# Mutational analysis of a minibinder against a chalcone isomerase family protein

The target was a chalcone isomerase family protein from Comamonas aquatica.

Target sequence: MRFLGLRIYDARLWVGPGFDAQTFGAFPLALELTYHRAFSAQAIAERSVQEIGRQRTLDAQQAARWTAALAQWLPDVQPGDRLTGLYLPGQGMRLWRGGQLLGQLSDADLARHFFGIWLSPQTSEPRLRSTLLAAVAESAP

Starting binder sequence: MLYTLELESDGDVYIFFGFRLDDDGIEYVYFLFVNKDNNLYYYEMPAADATEENVKKIIEYIR

This is the structural model for those sequences.
Amino acid sequence: MRFLGLRIYDARLWVGPGFDAQTFGAFPLALELTYHRAFSAQAIAERSVQEIGRQRTLDAQQAARWTAALAQWLPDVQPGDRLTGLYLPGQGMRLWRGGQLLGQLSDADLARHFFGIWLSPQTSEPRLRSTLLAAVAESAP
Amino acid sequence: MLYTLELESDGDVYIFFGFRLDDDGIEYVYFLFVNKDNNLYYYEMPAADATEENVKKIIEYIR
């Protein structure tokens, strides 16, 4: 079963001036996922924390805290739902479904690791990471 | 270059971008703007049309 594979959503990355993928956590950015399958908020949160574990070891208490925070921040999704996440360095993240703001999460460390699911070199989906980054690299001087 | 336009820093407008090439090698820029009220605005245009003047007009409209 894939969580981050292209078969379960389409993804698009937006970045600001001077963006560098190796230090993505220092830059504001946005990631949009258009889902093709239904998932509960709890299922997305649990899988996200499993994926965050590829970036760093989490003890059980931290994993539980981050799972609960994400489950409260994330919605249930249906096929066709478009989720846009805005990452703000040092501040946290904001979430929209379509054009509707659903909320924000002010844990800067969680926010960086959450977006690291797609952008970190440790991602379980290196081809997706390459595709996202290719779309924000300037191709003509 | 358009990508060097200032990002808003006081809660005004965030500007984000990406780009693609079409089959003829024409470069397009796609924008995401987030205004102070957390409204999202999407624009896509040929890179030649993504001038500082045109982006400023969008910002003033959505501000």

All structures and binding outcomes described here were computed, and none was measured.

## 1. Positions 7 and 27

The first trial changed the binder's L to D at position 7 and E to H at position 27. L7, in a loop, grazed target P28, while E27, on the second strand, hydrogen-bonded to target S139. The predicted effect was negative, and the starting design was retained. Neither new residue made a steady contact, and the binder shifted, separating its F17 from target V15, G16 and P17. That displacement may explain the loss.

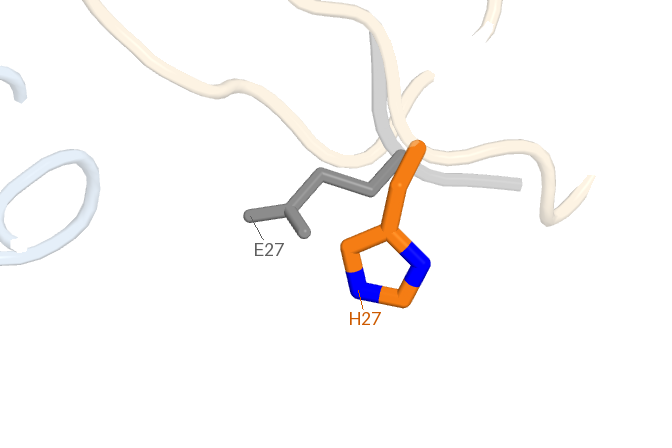
E to H at position 27, with the old binder laid onto the new pose, the old side chain gray and the new one orange; target residues, blue in close-ups, are too distant to appear. In every panel, a dashed line is a polar contact in that particular model; only those that persist from model to model count as bonds in the text.

## 2. Positions 31 and 40

This trial combined F to W at position 31 with L to A at position 40. F31, on the second strand, only brushed target W14, whereas L40, on the third, rested against target T84 and W96. The calculation strongly disfavored the pair and gave no reliable binding pose. Shortening L40 may have removed useful packing, although the bulky tryptophan could also have been responsible.

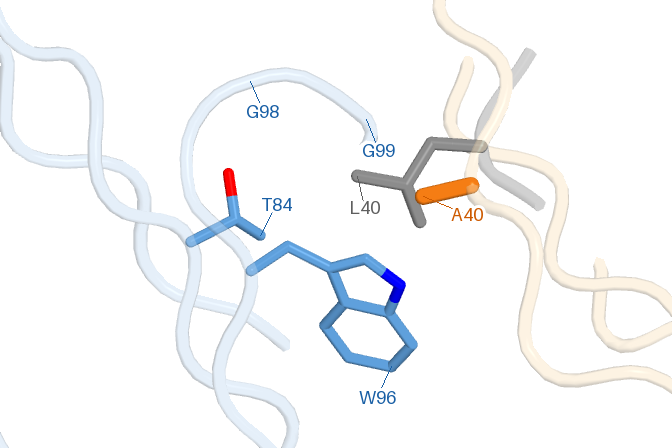
L to A at position 40, with target T84, W96, G98 and G99.

## 3. Positions 21 and 32

The mutations were L to Y at position 21 and L to F at position 32. L21, on the first strand, had no lasting target contact, and L32, on the second, lay against target W14. A large predicted loss followed. The binder could not be placed with confidence, so crowding by the added rings remained a conjecture.

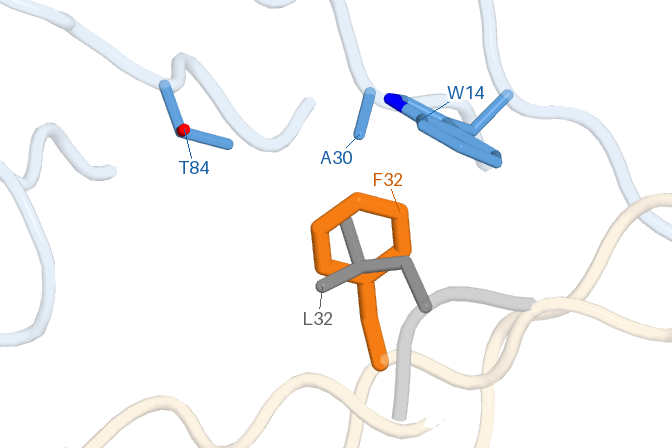
L to F at position 32, with target W14, A30 and T84.

## 4. Positions 1 and 19

M to L at position 1 was paired with F to I at position 19. M1 scarcely reached target E138. F19, on the first strand, formed a backbone hydrogen bond with target A135 and packed against V136, A137 and E138. The predicted effect was strongly negative, with no dependable pose. Isoleucine may have been unable to cover this target segment as the flat ring had.

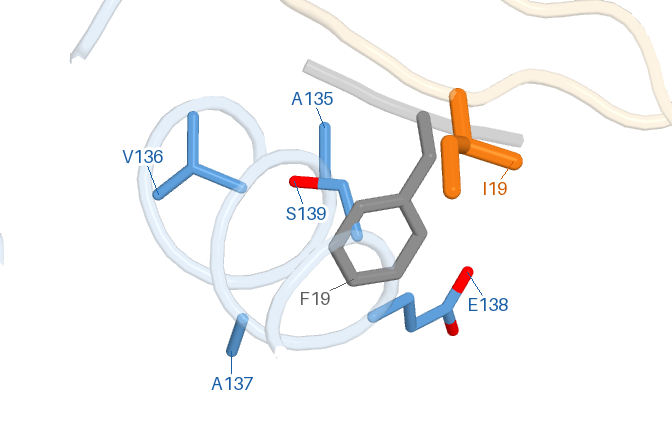
F to I at position 19, beside target A135 to S139.

## 5. Positions 19, 32 and 40

This trial introduced F to V at position 19, L to I at position 32 and L to W at position 40. The original residues touched target A135 to E138, W14, and T84 and W96, respectively. The variant was heavily disfavored, and its placement was uncertain. Reshaping several packing sites at once probably spoiled the fit, but no single mutation could be blamed.

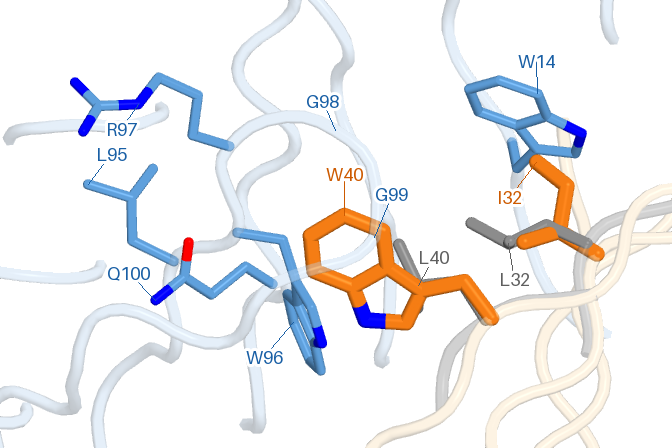
L to W at position 40 and L to I at position 32, laid onto the earlier design's pose, with target W14 and L95 to Q100.

## 6. Positions 16 and 17

The first strand received F to V at position 16 and F to V at position 17. F16 sat among target W14, V15, P28, L29 and L86. F17 lay along target V15, G16 and P17, sharing a backbone hydrogen bond with V15. The predicted loss was large, and no trustworthy complex emerged. Although valine suits strands, it was probably too small to replace these rings.

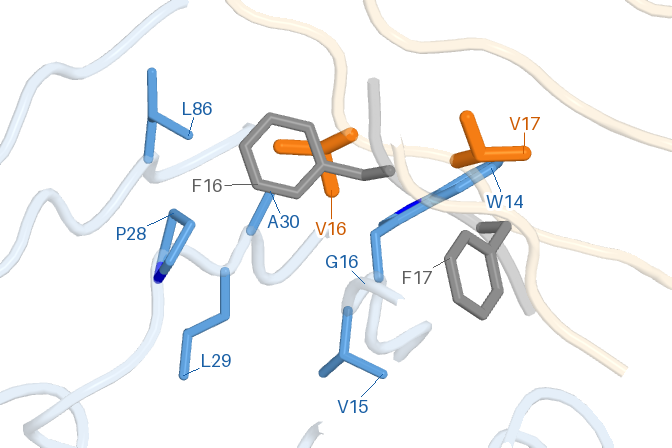
F to V at positions 16 and 17, with target residues including W14, V15, P28, L29 and L86.

## 7. Positions 30 and 34

On the second strand, Y to Q at position 30 accompanied V to I at position 34. Y30 touched target R12 and W14, and V34 touched target W96. Predicted binding was about unchanged, so the starting sequence remained the best design so far. Q30 hydrogen-bonded to target R12 and still met W14, while I34 additionally reached target L86. A shift in pose drew binder F17 away from target V15 to P17, perhaps cancelling these additions.

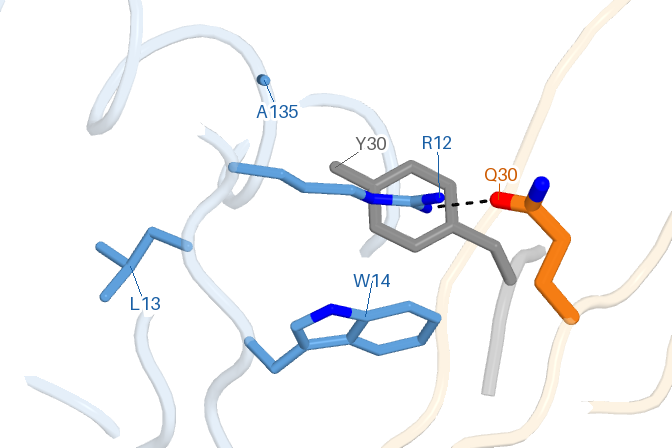
Y to Q at position 30, with target R12, L13, W14 and A135.

## 8. Positions 17 and 18

The next mutations were F to Y at position 17 and G to R at position 18. F17 lay along target V15 to P17, while G18 only skimmed target W14, A135 and V136. The calculation favored the pair, and both were carried forward. Y17 preserved the old contacts and added a hydrogen bond to the backbone of target G16. R18 packed against target W14 and R12, and binder Y30 lost its contact with R12. The added packing and hydrogen bond plausibly outweighed repulsion between the neighboring arginines.

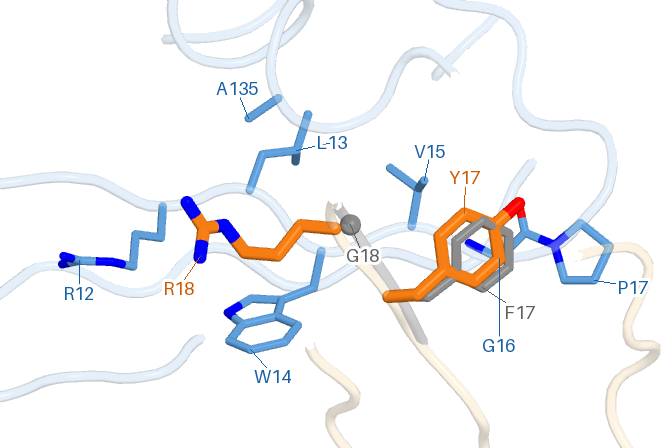
F to Y at position 17 and G to R at position 18, with target R12 to P17 and A135.

## 9. Positions 1, 8 and 38

This trial made the changes M to S at position 1, E to P at position 8 and N to D at position 38. M1 grazed target E138, and loop residue E8 had no steady partner. N38, on the third strand, hydrogen-bonded to target R94 and W96 and packed against W96 and L101. The result was a predicted gain, and the variant became the best design so far.

D38 formed a salt bridge with target R94 while keeping the other contacts. S1 hydrogen-bonded to target S139, which binder E27 released, and binder L7 and Y17 gained contacts with target P17 and E138, respectively. Charge pairing was a plausible cause, but it was not tested separately.

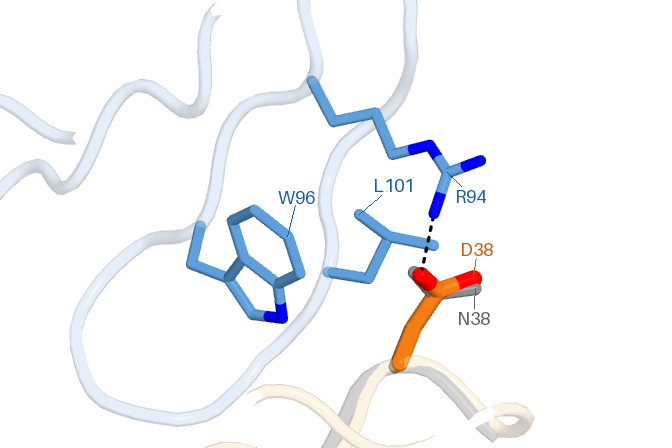
N to D at position 38, with target R94, W96 and L101.

## 10. Positions 16 and 17

F to W at position 16 was tested with Y to L at position 17. F16 occupied the hydrophobic patch around target W14, L29 and L86, while Y17 lined target V15 to P17 and hydrogen-bonded to E138. The predicted effect was sharply negative, leaving the binding pose unresolved. Tryptophan may have been too large for the patch, or leucine a poor substitute for the neighboring ring.

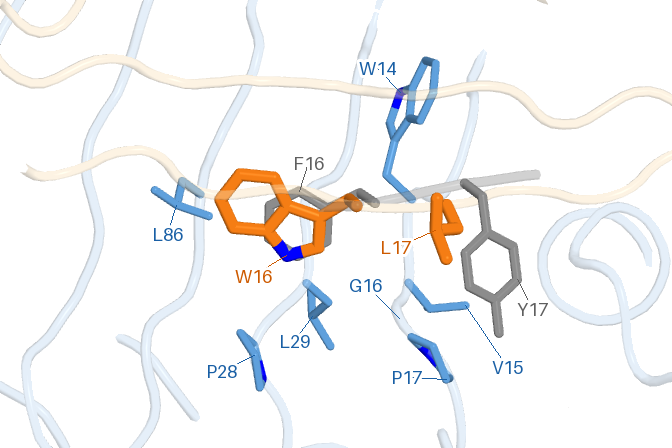
F to W at position 16 and Y to L at position 17, with target W14 to P17, P28, L29 and L86.

## 11. Positions 4 and 34

T to G at position 4 was combined with V to I at position 34. T4, in a loop, lightly touched target E138 and S139, and V34 rested on target W96. The predicted effect was roughly neutral, and neither mutation was kept. I34 again reached target L86, while hydrogen bonds to target E138 and S139 passed from binder Y17 and S1 to Y3 and E27. The extra packing apparently offered little net benefit.

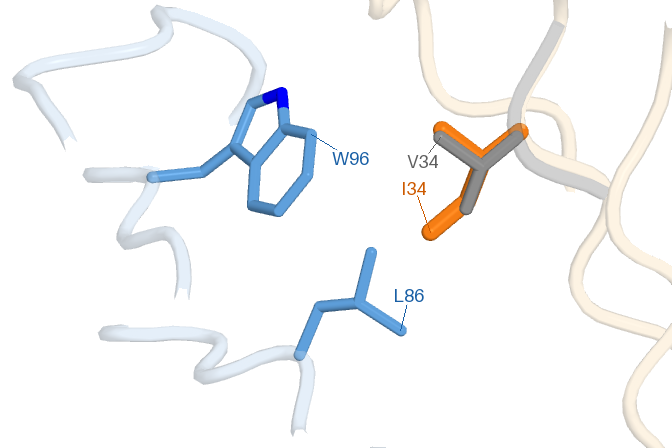
V to I at position 34, with target L86 and W96.

## 12. Positions 7, 17 and 32

The variant carried L to M at position 7, Y to F at position 17 and L to Y at position 32. L7 touched target P17, Y17 contacted target V15 to P17 and E138, and L32 met target W14. The combination was disfavored by the calculation. M7 and F17 preserved the packing, and Y32 added a hydrogen bond to target E32. However, F17 lacked the bond to target E138, and binder S1 and D38 lost their bonding to target S139 and packing against W96, respectively. These losses may have outweighed the additions.

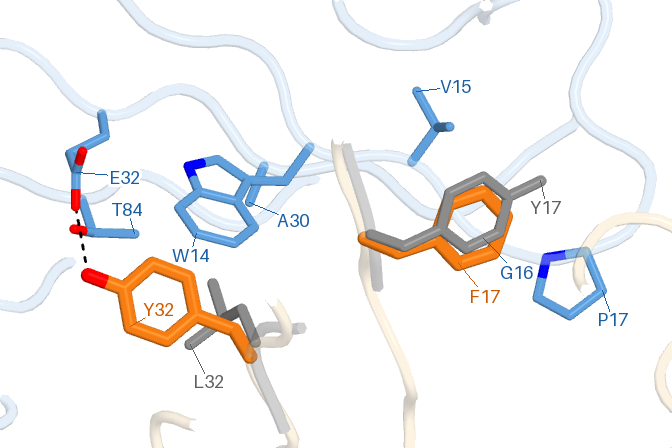
Y to F at position 17 and L to Y at position 32, with target W14 to P17, A30, E32 and T84.

## 13. Positions 7 and 11

Two loop mutations were introduced, L to I at position 7 and G to P at position 11. L7 packed against target P17, and G11 made no persistent contact. The predicted effect was positive, and both were adopted. I7 still touched target P17, P11 stayed off the interface, and binder S1 lost a hydrogen bond to target S139. The contacts did not explain the gain, though a stiffer loop may have contributed.

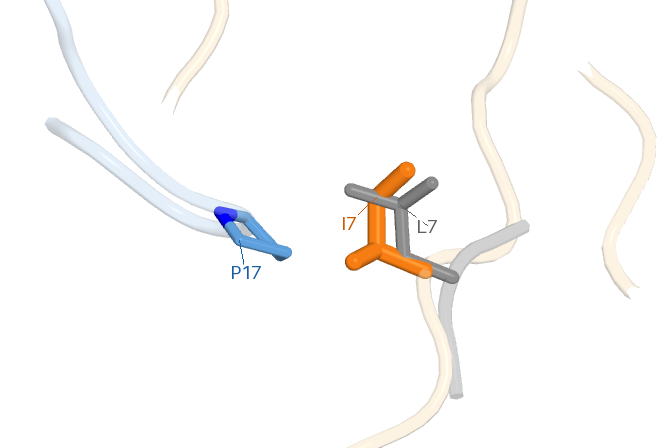
L to I at position 7, with target P17.

## 14. Positions 16 and 32

This trial paired F to G at position 16 with L to Y at position 32. F16 contacted target W14, V15, P28, L29 and L86, and L32 also touched W14. A large predicted loss resulted. G16 only brushed target W14 and V15, and binder Y17 lost target P17. Y32 packed against target W14, A30 and T84, but this probably could not compensate for the vacated hydrophobic patch.

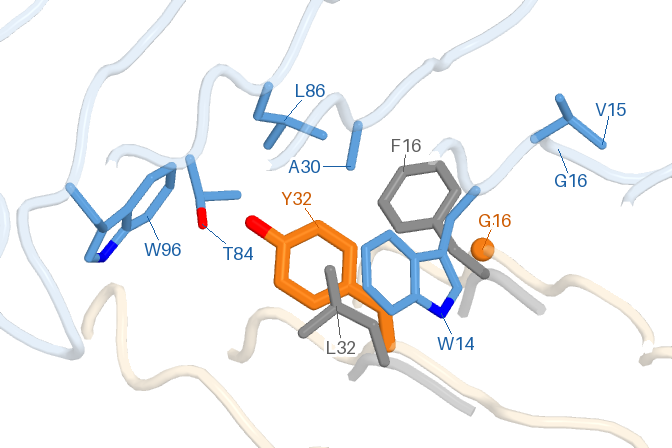
F to G at position 16 and L to Y at position 32, with target residues including W14, V15, A30, T84 and L86.

## 15. Positions 1, 19 and 40

The mutations were S to D at position 1, F to L at position 19 and L to I at position 40. S1 lay against target E138 and S139, F19 along target A135 to E138, and L40 against target T84 and W96. The calculation strongly disfavored this set. I40 kept its partners, but D1 disengaged and L19 made only slight contact with target A135. Losing hold of the target's C-terminal segment was the likely cause, possibly aggravated by repulsion between D1 and target E138.

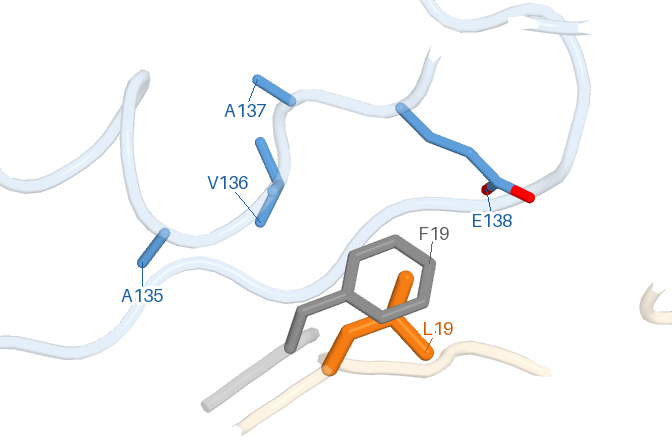
F to L at position 19, with target A135 to E138.

## 16. Positions 7 and 17

I to A at position 7 accompanied Y to N at position 17. Both original residues touched target P17, and Y17 also contacted V15 and G16. The predicted loss was severe, and the model found no convincing placement. The shorter side chains presumably left too little surface against this target loop.

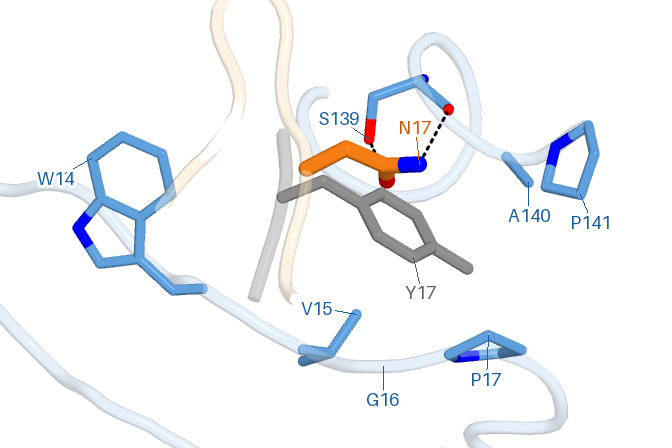
Y to N at position 17, with target W14 to P17 and S139 to P141.

## 17. Positions 32 and 34

The second strand received L to A at position 32 and V to A at position 34, where the old residues touched target W14 and W96, respectively. The predicted effect was strongly negative. A32 still met W14, but A34 lost W96, and binder Y14, Y17 and D38 lost packing with target L86, P17 and L101, respectively. Reduced hydrophobic bulk appeared to loosen the wider interface.

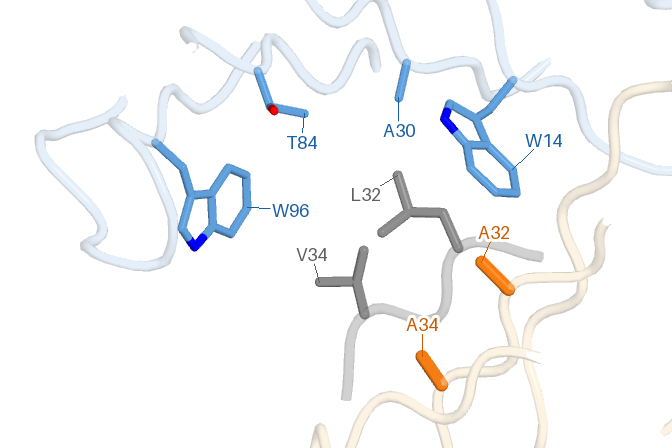
L to A at position 32 and V to A at position 34, with target W14, A30, T84 and W96.

## 18. Positions 7 and 32

I to V at position 7 was tested with L to V at position 32. I7 rested against target P17, and L32 against target W14. The calculation returned a large loss. Neither valine held a steady contact, and as the pose shifted, binder Y30 and V34 left target W14 and W96. Some contacts formed elsewhere, but the valines seemed too short to maintain the original fit.

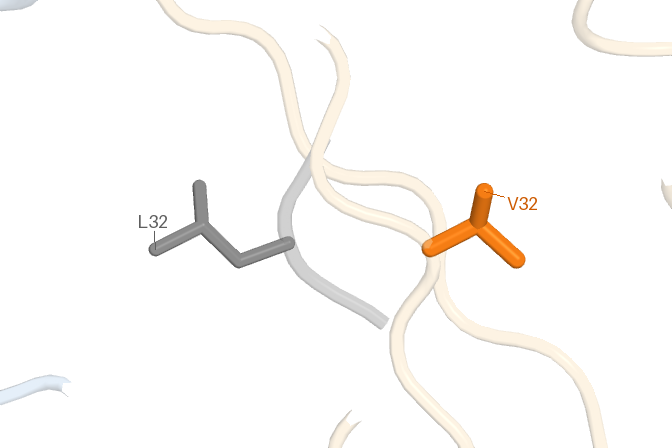
L to V at position 32, with the old binder laid onto the new pose and no target residue near enough to draw.

## 19. Positions 30 and 61

Y to Q at position 30 was combined with Y to L at position 61. Y30 touched target W14, whereas Y61, in the binder's helix, had no stable target contact. The pair gave a predicted gain and was retained. Q30 still met W14, binder R18 gained a hydrogen bond to the backbone of target L13, and binder Y42 lost its bond to target E32. Glutamine may have left more room for R18, which was absent from the neutral variant in trial 7, but an effect of L61 could not be excluded.

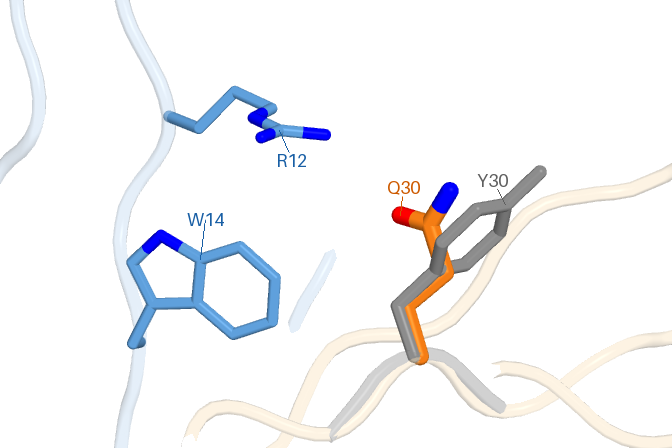
Y to Q at position 30, with target R12 and W14.

## The resulting design and the target's preferences

The best design overall came from trial 19, and its predicted binding was far better than that of the start. It combined the mutations of trials 8, 9, 13 and 19, giving S1, I7, P8, P11, Y17, R18, Q30, D38 and L61.

Final binder sequence: SLYTLEIPSDPDVYIFYRFRLDDDGIEYVQFLFVNKDDNLYYYEMPAADATEENVKKIIELIR

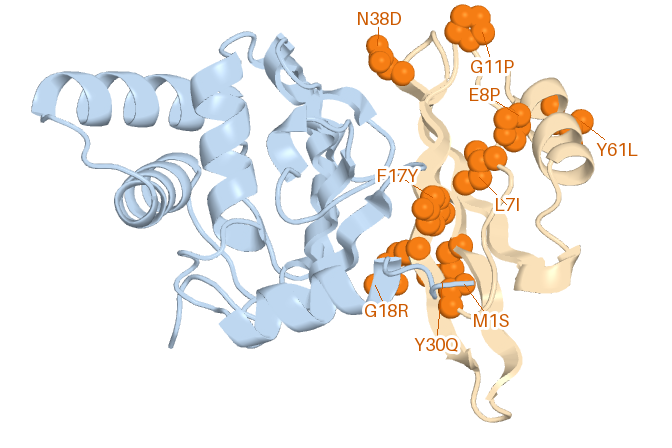
The final complex, with the target pale blue, the binder pale orange and side chains that differ from the start shown as orange spheres.

In the confidently modelled final interface, the binder's first strand formed backbone hydrogen bonds to target V15 and A135, and the predictions favored aromatic side chains along it. These were phenylalanine at position 16 for the patch around target W14, L29 and L86, tyrosine at 17 along target V15 to P17, and phenylalanine at 19 against target V136 to E138. Binder Y14, against target L86 and L88, and Y42, against target W14, were never varied.

On the adjoining strands, the predictions favored medium-sized aliphatic residues: leucine at 32 against target W14, valine or isoleucine at 34 against W96, and leucine at 40 against T84 and W96. Favored variants also placed aspartate at 38 opposite target R94, arginine at 18 and glutamine at 30 beside target W14, isoleucine at 7 against target P17, and prolines at loop positions 8 and 11.

Every trial combined mutations, so these individual preferences remained inferences. Within that limit, the predictions argued against removing the rings at binder positions 16, 17 and 19, shrinking the side chains at 7, 32, 34 and 40, or introducing larger aromatic residues at 16, 32 and 40.